# Shaping an antibody interface against translation initiation factor IF-1

The target was IF-1 from *Buchnera aphidicola* subsp. *Acyrthosiphon pisum*: MSKEENIEMQGVVIDTLPNTMFRVELENKHIVTAHISGKMRKNYIRILTGDKVTVELTPYDLTKGRIIFRSR

The starting antibody Fv comprised heavy and light variable domains: VH: EVQLVQSGAEVKKPGSSVKVSCKASGGIIIGLPVSWVRQAPGQGLEWMGGIVSILDTINYAQKFQGRVTITADESTSTAYMELSSLRSEDTAVYYCARVIPNFKTGNKMLLSWGQGTLVTVSS VL: NFMLTQPHSVSESPGKTVTISCTRSSGIIGNNYVYWYQQRPGSAPTTVIYRNDKRMSGVPDRFSGSIDSSSNSASLTISGLKTEDEADYYCQSHDKSLNAVVFGGGTKLTVL

In silico complex, binder last:
Amino acid sequence: MSKEENIEMQGVVIDTLPNTMFRVELENKHIVTAHISGKMRKNYIRILTGDKVTVELTPYDLTKGRIIFRSR
Amino acid sequence: EVQLVQSGAEVKKPGSSVKVSCKASGGIIIGLPVSWVRQAPGQGLEWMGGIVSILDTINYAQKFQGRVTITADESTSTAYMELSSLRSEDTAVYYCARVIPNFKTGNKMLLSWGQGTLVTVSS
Amino acid sequence: NFMLTQPHSVSESPGKTVTISCTRSSGIIGNNYVYWYQQRPGSAPTTVIYRNDKRMSGVPDRFSGSIDSSSNSASLTISGLKTEDEADYYCQSHDKSLNAVVFGGGTKLTVL
């Protein structure tokens, strides 16, 4: 496994989904599904539509990832 | 579990083109980086190029630059490799392979391979 | 760019140990991961070793991978050799300058 090798991309949350999942539009206009990171969840970070986020994509399926940072 | 199923064998004349398909099941092609590798009879493995659809990136091996075109069609969950200006030395088995990428180092592991497609180029 | 050089063939008796070398022609072998693939006749390759020395799920522990910085090479070692191990073996690494996959020339393992 190559955890330190995962790609991070910037995007905007365009939809909230069940089970703390989110649809995120990346800078290149592709859409991914992301969950909130365990660290952010433990710190009670809320993610809303329109938030700018950093998404870490899984190398096994690049349409899926986790939100590891929210700006502003 | 992702499976890759390739199109059937083809016989081609020199100077023509071939387009090999690679259909993914158990995953969606836009999220799966794909490489194309060929193997001439009795010879070793030769990387031709690859595509990372969700990043809109395509890389070609230098040897094939200008003759190979790699594409993907999300609606059919299929990747394609087209090789033009065929010569007899292009006779080979052509494989698609699902890649587990490392974007920091560039390393690629070819995890799942299609069954291969024999392309024979003869007069 | 660089080449990965493997012996064309190796042979050994059942129960013995064989080592297949993979020598990098330029640049440092340890700066990029090495992967090993097994290809039985008539079949697509399968991954046996990833990231230098890690076995894929289902690969027997008699398969091992290693890196030798002094000879700038990787090695695949198969102990307790079985007739089912007879196959072609390829090492693979990454060419950062070309963003390309590089395979070794392949080694035919014969189990006598």
């Amino acid at each position: 496994m190559s955890k330190e090798e995962n790609i991070e991309m910037q995007g905007v949350v365009i939809d909230t989904l069940p089970n703390t999942m989110f649809r995120v539009e990346l800078e290149n206009k592709h859409i991914v599904t992301a969950h909130i990171s365990g660290k952010m969840r433990k710190n009670y970070i809320r993610i809303l539509t329109g938030d700018k986020v950093t998404v870490e994509l899984t190398p096994y399926d690049l349409t899926k990832g986790r939100i590891i940072f929210r700006s502003r | 579990e992702v499976q890759l199923v390739q199109s059937g064998a083809e016989v081609k004349k020199p100077g023509s083109s071939v387009k090999v398909s690679c259909k993914a099941s158990g995953g969606i092609i836009i999220g799966l980086p794909v490489s194309w590798v060929r193997q001439a009879p009795g010879q070793g493995l030769e990387w031709m190029g690859g595509i990372v659809s969700i990043l809109d990136t395509i890389n070609y091996a230098q040897k094939f630059q200008g003759r190979v075109t790699i594409t993907a069609d999300e609606s059919t969950s299929t990747a394609y490799m087209e090789l033009s200006s065929l010569r007899s030395e292009d006779t080979a088995v052509y494989y698609c392979a699902r890649v587990i990428p490392n974007f920091k180092t560039g390393n690629k592991m070819l995890l799942s391979w299609g069954q291969g497609t024999l392309v024979t180029v003869s007069s | 760019n660089f080449m990965l050089t493997q012996p064309h063939s190796v042979s050994e008796s059942p129960g013995k140990t064989v080592t297949i070398s993979c020598t990098r022609s330029s640049g440092i072998i340890g700066n990029n991961y090495v992967y090993w693939y097994q290809q039985r006749p008539g079949s697509a390759p399968t991954t046996v070793i990833y990231r230098n020395d890690k076995r894929m799920s289902g690969v027997p522990d008699r398969f091992s991978g290693s890196i030798d910085s002094s000879s700038n090479s990787a090695s695949l070692t198969i102990s307790g050799l079985k007739t089912e191990d007879e196959a072609d073996y390829y090492c693979q690494s990454h060419d950062k300058s070309l963003n390309a996959v590089v395979f070794g020339g392949g080694t035919k393992l014969t189990v006598l």

Numbering is sequential along each chain and follows no antibody convention. All structures and binding effects described here were predicted computationally; none was measured.

The target site included an acidic stretch at Glu4 and Glu5, hydrophobic strand residues such as Ile7, Met9 and Val32, the polar Asn28 and His30, and a loop from Pro59 to Thr63. The starting antibody met it through three heavy-chain loops, CDR-H1, CDR-H2 and CDR-H3. Each candidate was made from, and compared with, the best design so far, called the template.

## 1. Heavy Ile54Val/Leu55Thr

This pair of CDR-H2 mutations was expected to reduce affinity. In the template, heavy Ile54 rested against target His30, Val32 and Leu62 and made a backbone hydrogen bond to target Asn28, while heavy Leu55 covered target Ile7 and Met9. The candidate could not be placed reliably on the target. Two shorter side chains, one of them polar, probably covered this surface less well, although their effects could not be separated.

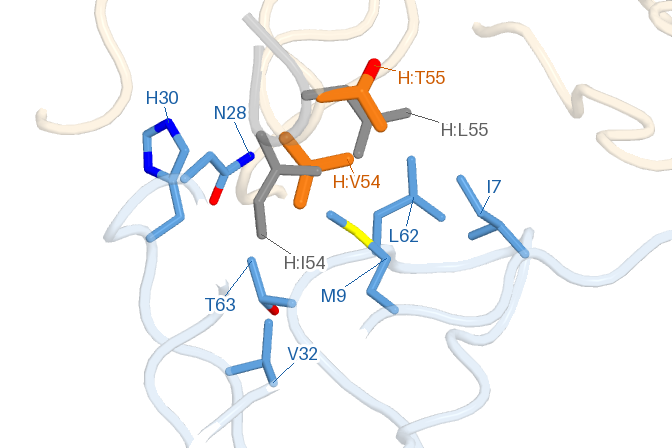
Heavy Ile54Val/Leu55Thr is laid onto the template's pose near target Ile7, Met9, His30, Val32 and Leu62, with old side chains gray, new ones orange and target residues blue. These views use one predicted model apiece and draw its polar contacts as dashes; only those that persist from model to model count as bonds in the text.

## 2. Heavy Asn102His

Predicted affinity was essentially unchanged by heavy Asn102His in CDR-H3, and the template was retained. Asparagine both touched and hydrogen-bonded to target Glu5, whereas histidine kept the contact without the bond. That bond therefore seemed to contribute little, as often happens where water competes for polar groups.

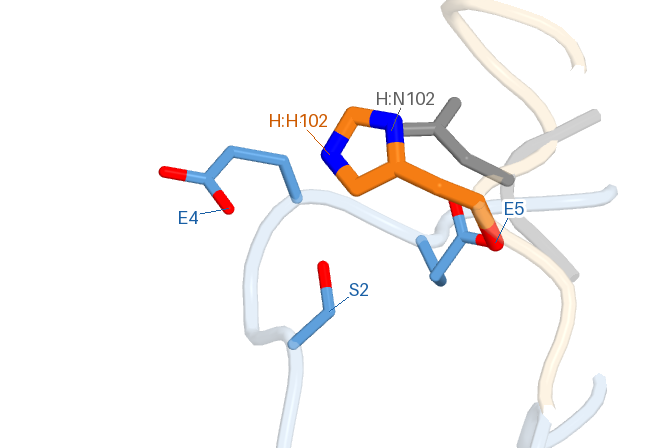
Heavy Asn102His is shown with target Ser2, Glu4 and Glu5.

## 3. Heavy Ile28Val/Ser53Arg

Together, these mutations were expected to leave affinity about the same, and neither was kept. In CDR-H1, heavy Ile28 had grazed target Thr63, while valine made no lasting contact. In CDR-H2, arginine replaced the marginal contact between heavy Ser53 and target His30 with a hydrogen bond. Either both changes mattered little or their effects cancelled.

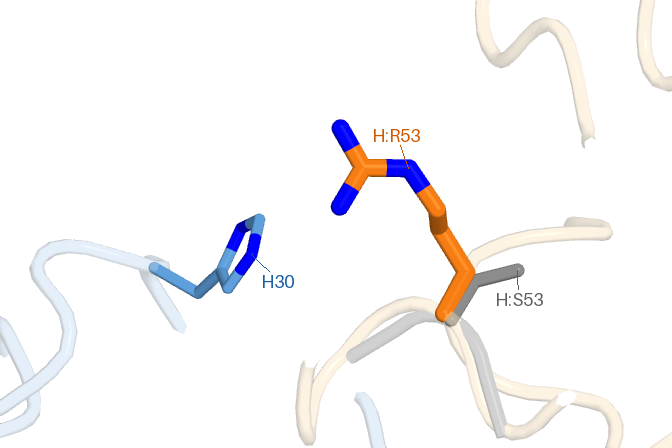
Heavy Ser53Arg is shown beside target His30.

## 4. Heavy Ile54Met

Heavy Ile54Met was expected to enhance affinity. Methionine preserved the backbone hydrogen bond to target Asn28 and the packing against target His30, Val32 and Leu62, and it also reached target Thr63. Its longer, unbranched side chain probably followed this surface more closely than isoleucine could. This candidate became the template.

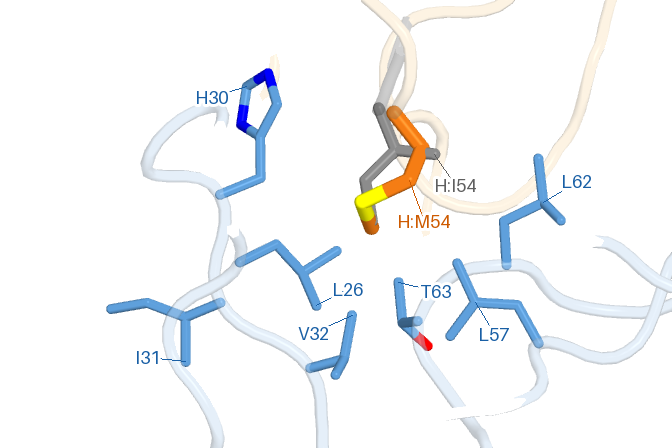
Heavy Ile54Met is shown among target Leu26, His30, Val32, Leu57, Leu62 and Thr63.

## 5. Heavy Phe103Leu/Lys104His

A large reduction in affinity was predicted for this CDR-H3 pair. Heavy Phe103 had lain against target Ile7 and Leu62, and heavy Lys104 against target Glu4; the candidate had no dependable binding orientation. Leucine offers less surface than phenylalanine, and histidine is mostly uncharged at neutral pH. Poorer hydrophobic coverage, lost attraction to the acidic stretch, or both could have been responsible.

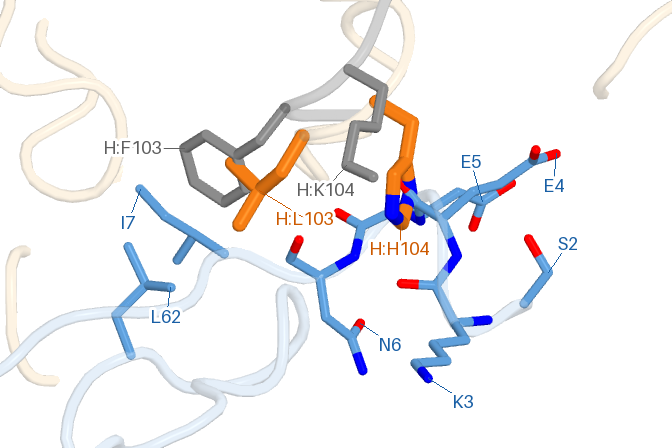
Heavy Phe103Leu/Lys104His is superimposed on the template's pose beside target Ser2 through Ile7 and Leu62.

## 6. Heavy Pro33Val

In CDR-H1, heavy Pro33Val was expected to reduce affinity sharply. Proline had sat against target Leu62, but the new complex was too uncertain to assign contacts. Since valine is also small and hydrophobic, the result suggested that proline's ring shape or its restraint of the backbone mattered here.

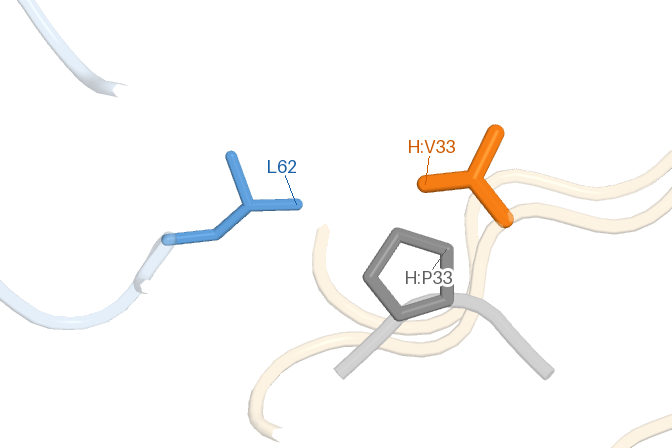
Heavy Pro33Val is shown next to target Leu62.

## 7. Heavy Ile30Tyr/Leu55His

Predicted affinity fell steeply with heavy Ile30Tyr/Leu55His. In the template, heavy Ile30 in CDR-H1 met target His30, and heavy Leu55 met target Ile7 and Met9. No trustworthy arrangement emerged for the candidate. Tyrosine may have been too bulky, or histidine too polar for its hydrophobic neighbors. The latter would fit candidate 1, but heavy Leu55 was never mutated alone.

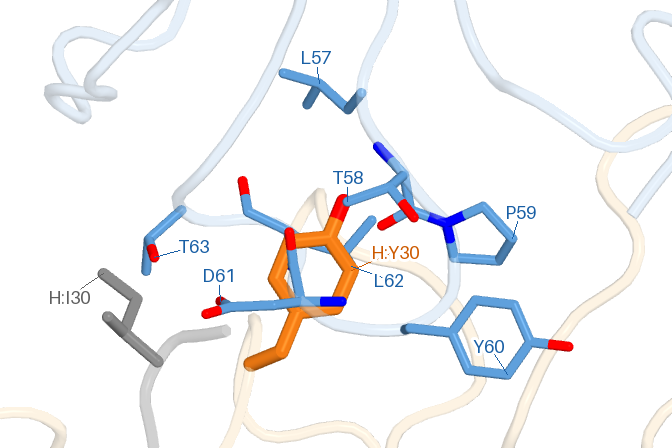
Heavy Ile30Tyr is laid onto the template's pose alongside target Leu57 through Thr63.

## 8. Heavy Val52Ile/Asn107Asp

This combination was expected to enhance affinity. At heavy position 52 in CDR-H2, isoleucine only brushed target Leu62, as valine had. Neither residue at heavy position 107 in CDR-H3 touched the target consistently. The contacts thus did not explain the gain, and neither mutation could be credited alone. Both joined heavy Met54 in the template.

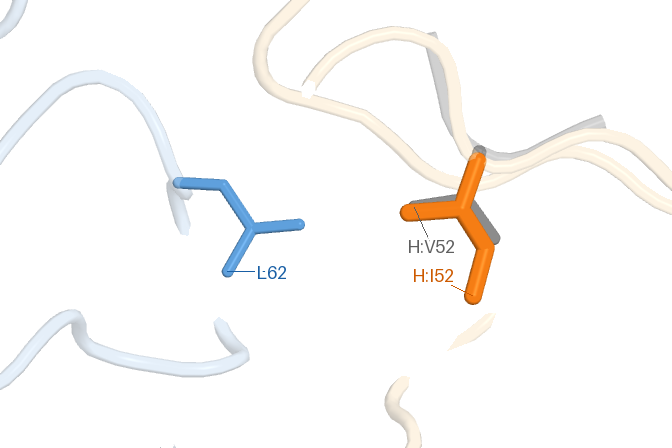
Heavy Val52Ile is shown near target Leu62.

## 9. Heavy Pro33Val/Met54Leu

These two mutations were expected to reduce affinity greatly. Heavy Leu54 retained methionine's partners, but heavy Val33 scarcely reached target Leu62. Farther away, the main-chain hydrogen bond between heavy Phe103 and target Glu5 disappeared. Given candidate 6, losing the proline may have been enough to cause the decline, which left leucine's own effect unresolved.

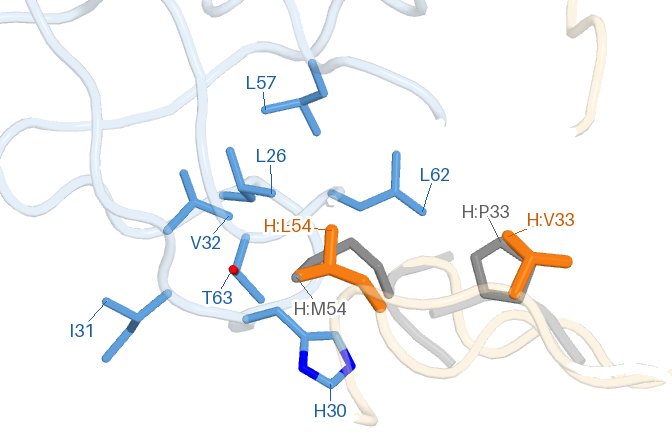
Heavy Pro33Val/Met54Leu is shown with target Leu26, His30, Val32, Leu57, Leu62 and Thr63.

## 10. Heavy Ser53Pro

For heavy Ser53Pro, the prediction was a large loss of affinity. In this template, the backbone of heavy Ser53 hydrogen-bonded to target His30; the candidate's position on the target was uncertain. Proline lacks an amide hydrogen and restricts backbone angles, so it may have disrupted that bond or distorted CDR-H2. Arginine, tolerated in candidate 3, has neither limitation.

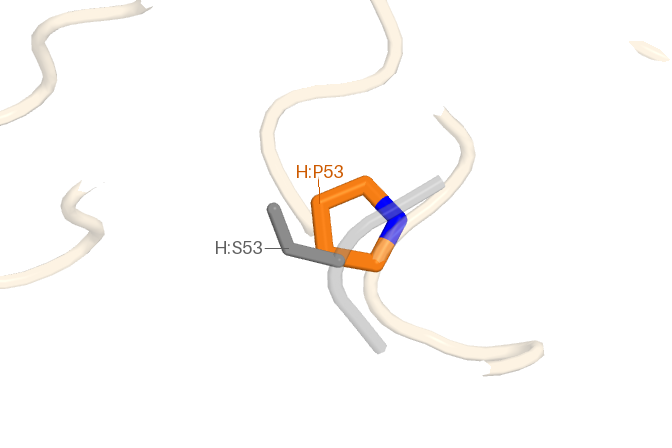
Heavy Ser53Pro is overlaid on the template's pose, with no target residue close enough to be drawn.

## 11. Heavy Met54Phe/Asp56Gly

Affinity was expected to drop substantially with this CDR-H2 pair. Heavy Phe54 kept methionine's contacts and added target Leu26 and Leu57, but glycine removed the hydrogen bond from heavy Asp56 to target His30. Heavy Pro33, Ser53 and Leu55 also lost their respective interactions with target Leu62, His30 and Met9. The bulky ring, the flexible glycine, or both may have unsettled these neighbors.

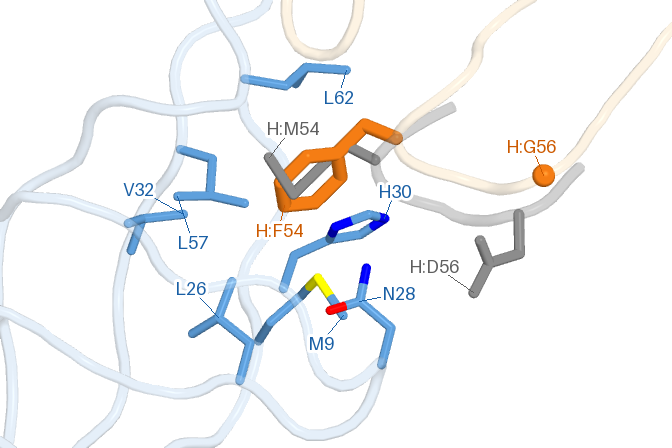
Heavy Met54Phe/Asp56Gly is shown among target Met9, Leu26, Asn28, His30, Val32, Leu57 and Leu62.

## 12. Heavy Met54Phe

On its own, heavy Met54Phe was also expected to reduce affinity greatly. The ring gained target Met9, Leu26 and Leu57 while giving up target Thr63, and heavy Ile100 picked up target Met1. However, heavy Ser53 and Asp56 both lost their hydrogen bonds to target His30, and heavy Leu55 parted from target Met9. The rigid ring apparently made its contacts at the expense of the surrounding loop, even without the glycine mutation.

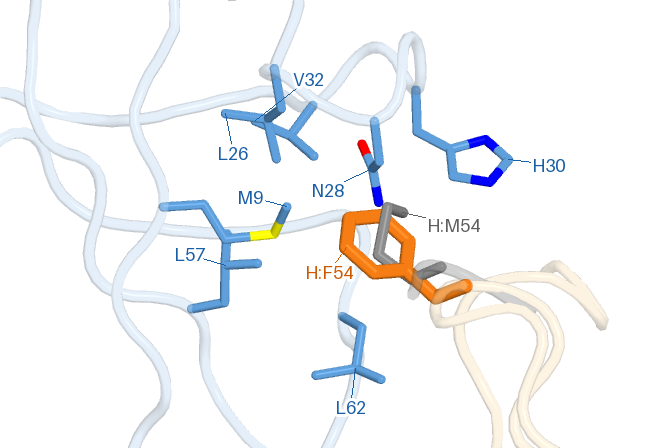
Heavy Met54Phe is shown with target Met9, Leu26, Asn28, His30, Val32, Leu57 and Leu62.

## 13. Heavy Asn102Phe/Phe103Thr

This CDR-H3 double mutation was expected to reduce affinity. Heavy Phe103 had contacted target Glu5, Asn6, Ile7, Pro59 and Leu62 and shared a main-chain hydrogen bond with that glutamate. Threonine merely skimmed target Glu4 and Glu5, while heavy position 102 exchanged target Glu5 for Tyr60.

The antibody shifted: heavy Pro101 met target Ile7, heavy Lys104 took over the main-chain bond, and light Arg51 formed a salt bridge with target Glu4. These additions seemingly could not make up for the original ring's broad packing, although neither mutation was tested alone.

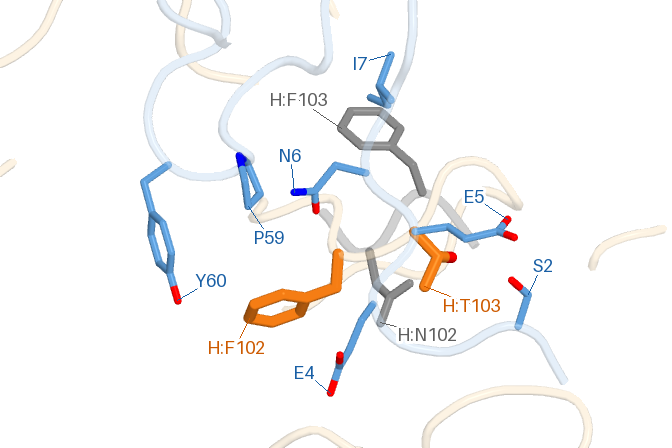
Heavy Asn102Phe/Phe103Thr is shown with target Glu4 through Ile7, Pro59 and Tyr60.

## 14. Heavy Gly31Asn

Heavy Gly31Asn in CDR-H1 brought a severe reduction in predicted affinity. Asparagine hydrogen-bonded to target Asp61 and leaned on target Thr63, but glycine's main-chain bond to the backbone of target Leu62 was gone. Having no side chain, glycine probably allowed a close approach that the new interactions could not replace.

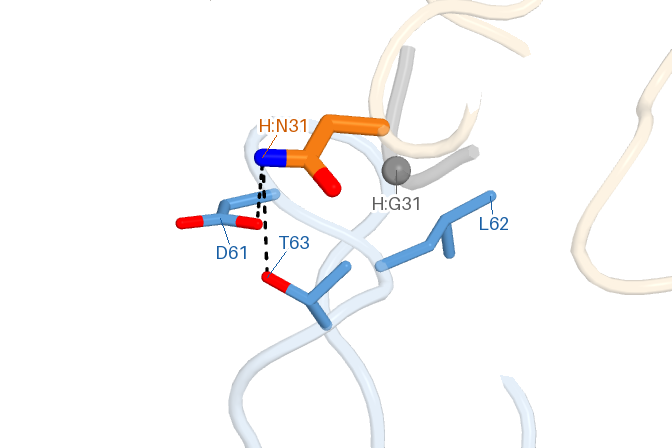
Heavy Gly31Asn is shown beside target Asp61, Leu62 and Thr63.

## 15. Heavy Ile28Ala

Shortening heavy Ile28 to alanine was expected to enhance affinity, and the mutation entered the template. Neither residue made a persistent target contact, so the interface offered no direct explanation. An effect on CDR-H1 conformation was possible, although the smaller step to valine had shown no benefit when paired with heavy Ser53Arg.

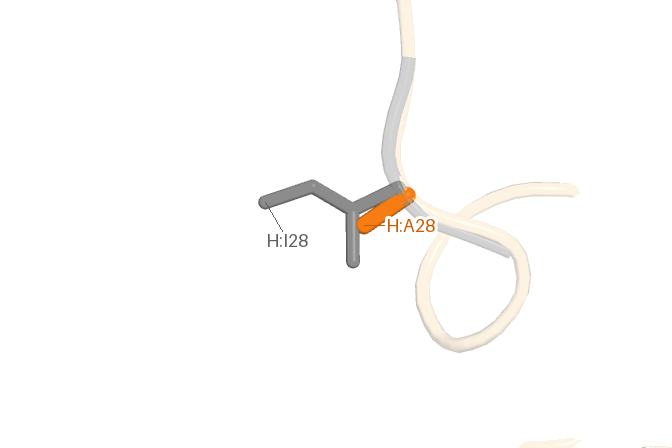
Heavy Ile28Ala is shown with no target residue near enough to be drawn.

## 16. Heavy Arg98Met/Ile100Leu

These CDR-H3 mutations were expected to reduce affinity sharply. Heavy Arg98 had hydrogen-bonded to the backbone of target Tyr60, whereas methionine, whose side chain has no donor, made no stable contact. Heavy Leu100 still lay against target Pro59 and Tyr60. Elsewhere, heavy Pro33 lost target Leu62, and heavy Leu55 lost target Ile7 and Met9. Arginine may have helped orient the whole interface, but a contribution from leucine's different branching could not be excluded.

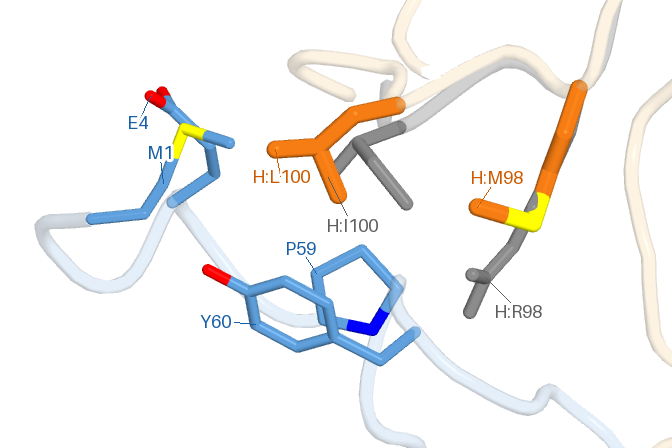
Heavy Arg98Met/Ile100Leu is shown with target Met1, Glu4, Pro59 and Tyr60.

## The resulting design

Candidate 15, carrying heavy Ile28Ala/Val52Ile/Ile54Met/Asn107Asp, ranked best overall: VH: EVQLVQSGAEVKKPGSSVKVSCKASGGAIIGLPVSWVRQAPGQGLEWMGGIISMLDTINYAQKFQGRVTITADESTSTAYMELSSLRSEDTAVYYCARVIPNFKTGDKMLLSWGQGTLVTVSS VL: NFMLTQPHSVSESPGKTVTISCTRSSGIIGNNYVYWYQQRPGSAPTTVIYRNDKRMSGVPDRFSGSIDSSSNSASLTISGLKTEDEADYYCQSHDKSLNAVVFGGGTKLTVL

Its predicted affinity was far higher than that of the starting antibody, and its interface was modelled with moderate confidence.

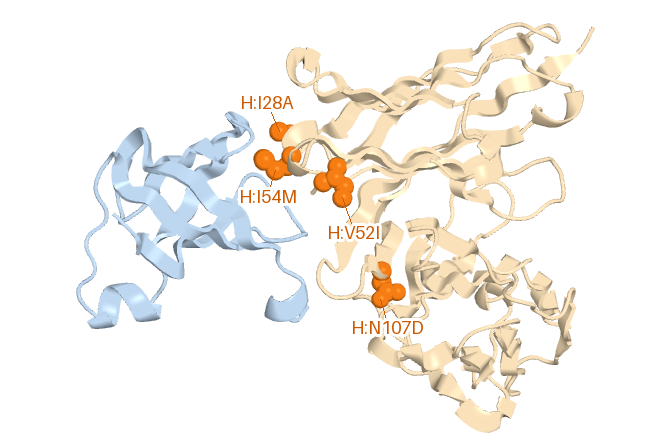
The whole final complex is shown with the target pale blue, the antibody pale orange and the side chains that differ from the start as orange spheres.

## What the target asks of a binder

The predictions favored hydrophobic coverage centered on target Leu62, supplied by proline at heavy position 33, flexible methionine at heavy 54 and phenylalanine at heavy 103. Aliphatic heavy Ile30, Leu55 and Ile100, together with heavy Pro101, extended the packing. Polar anchors surrounded it: heavy Gly31 and Arg98 bonded to the target loop's backbone, and heavy Ser53 and Asp56 to target His30. Positively charged heavy Lys104 and light Arg51 met target Glu4 and Glu5, respectively.

Among these contacts, single mutations supported heavy Gly31, Pro33 and Met54 most directly, while the case for most others rested on paired mutations or modelled contacts alone. The predictions also favored heavy Ala28 and the heavy Ile52/Asp107 pair, despite their having little or no contact with the target.

The heavy-chain changes to avoid were replacing Gly31 or Pro33, placing proline at 53 and putting a bulky ring at 54, and probably also making 55 polar, shrinking 103 or removing Arg98. New contacts tended to be favored only when the existing packing and backbone hydrogen bonds survived.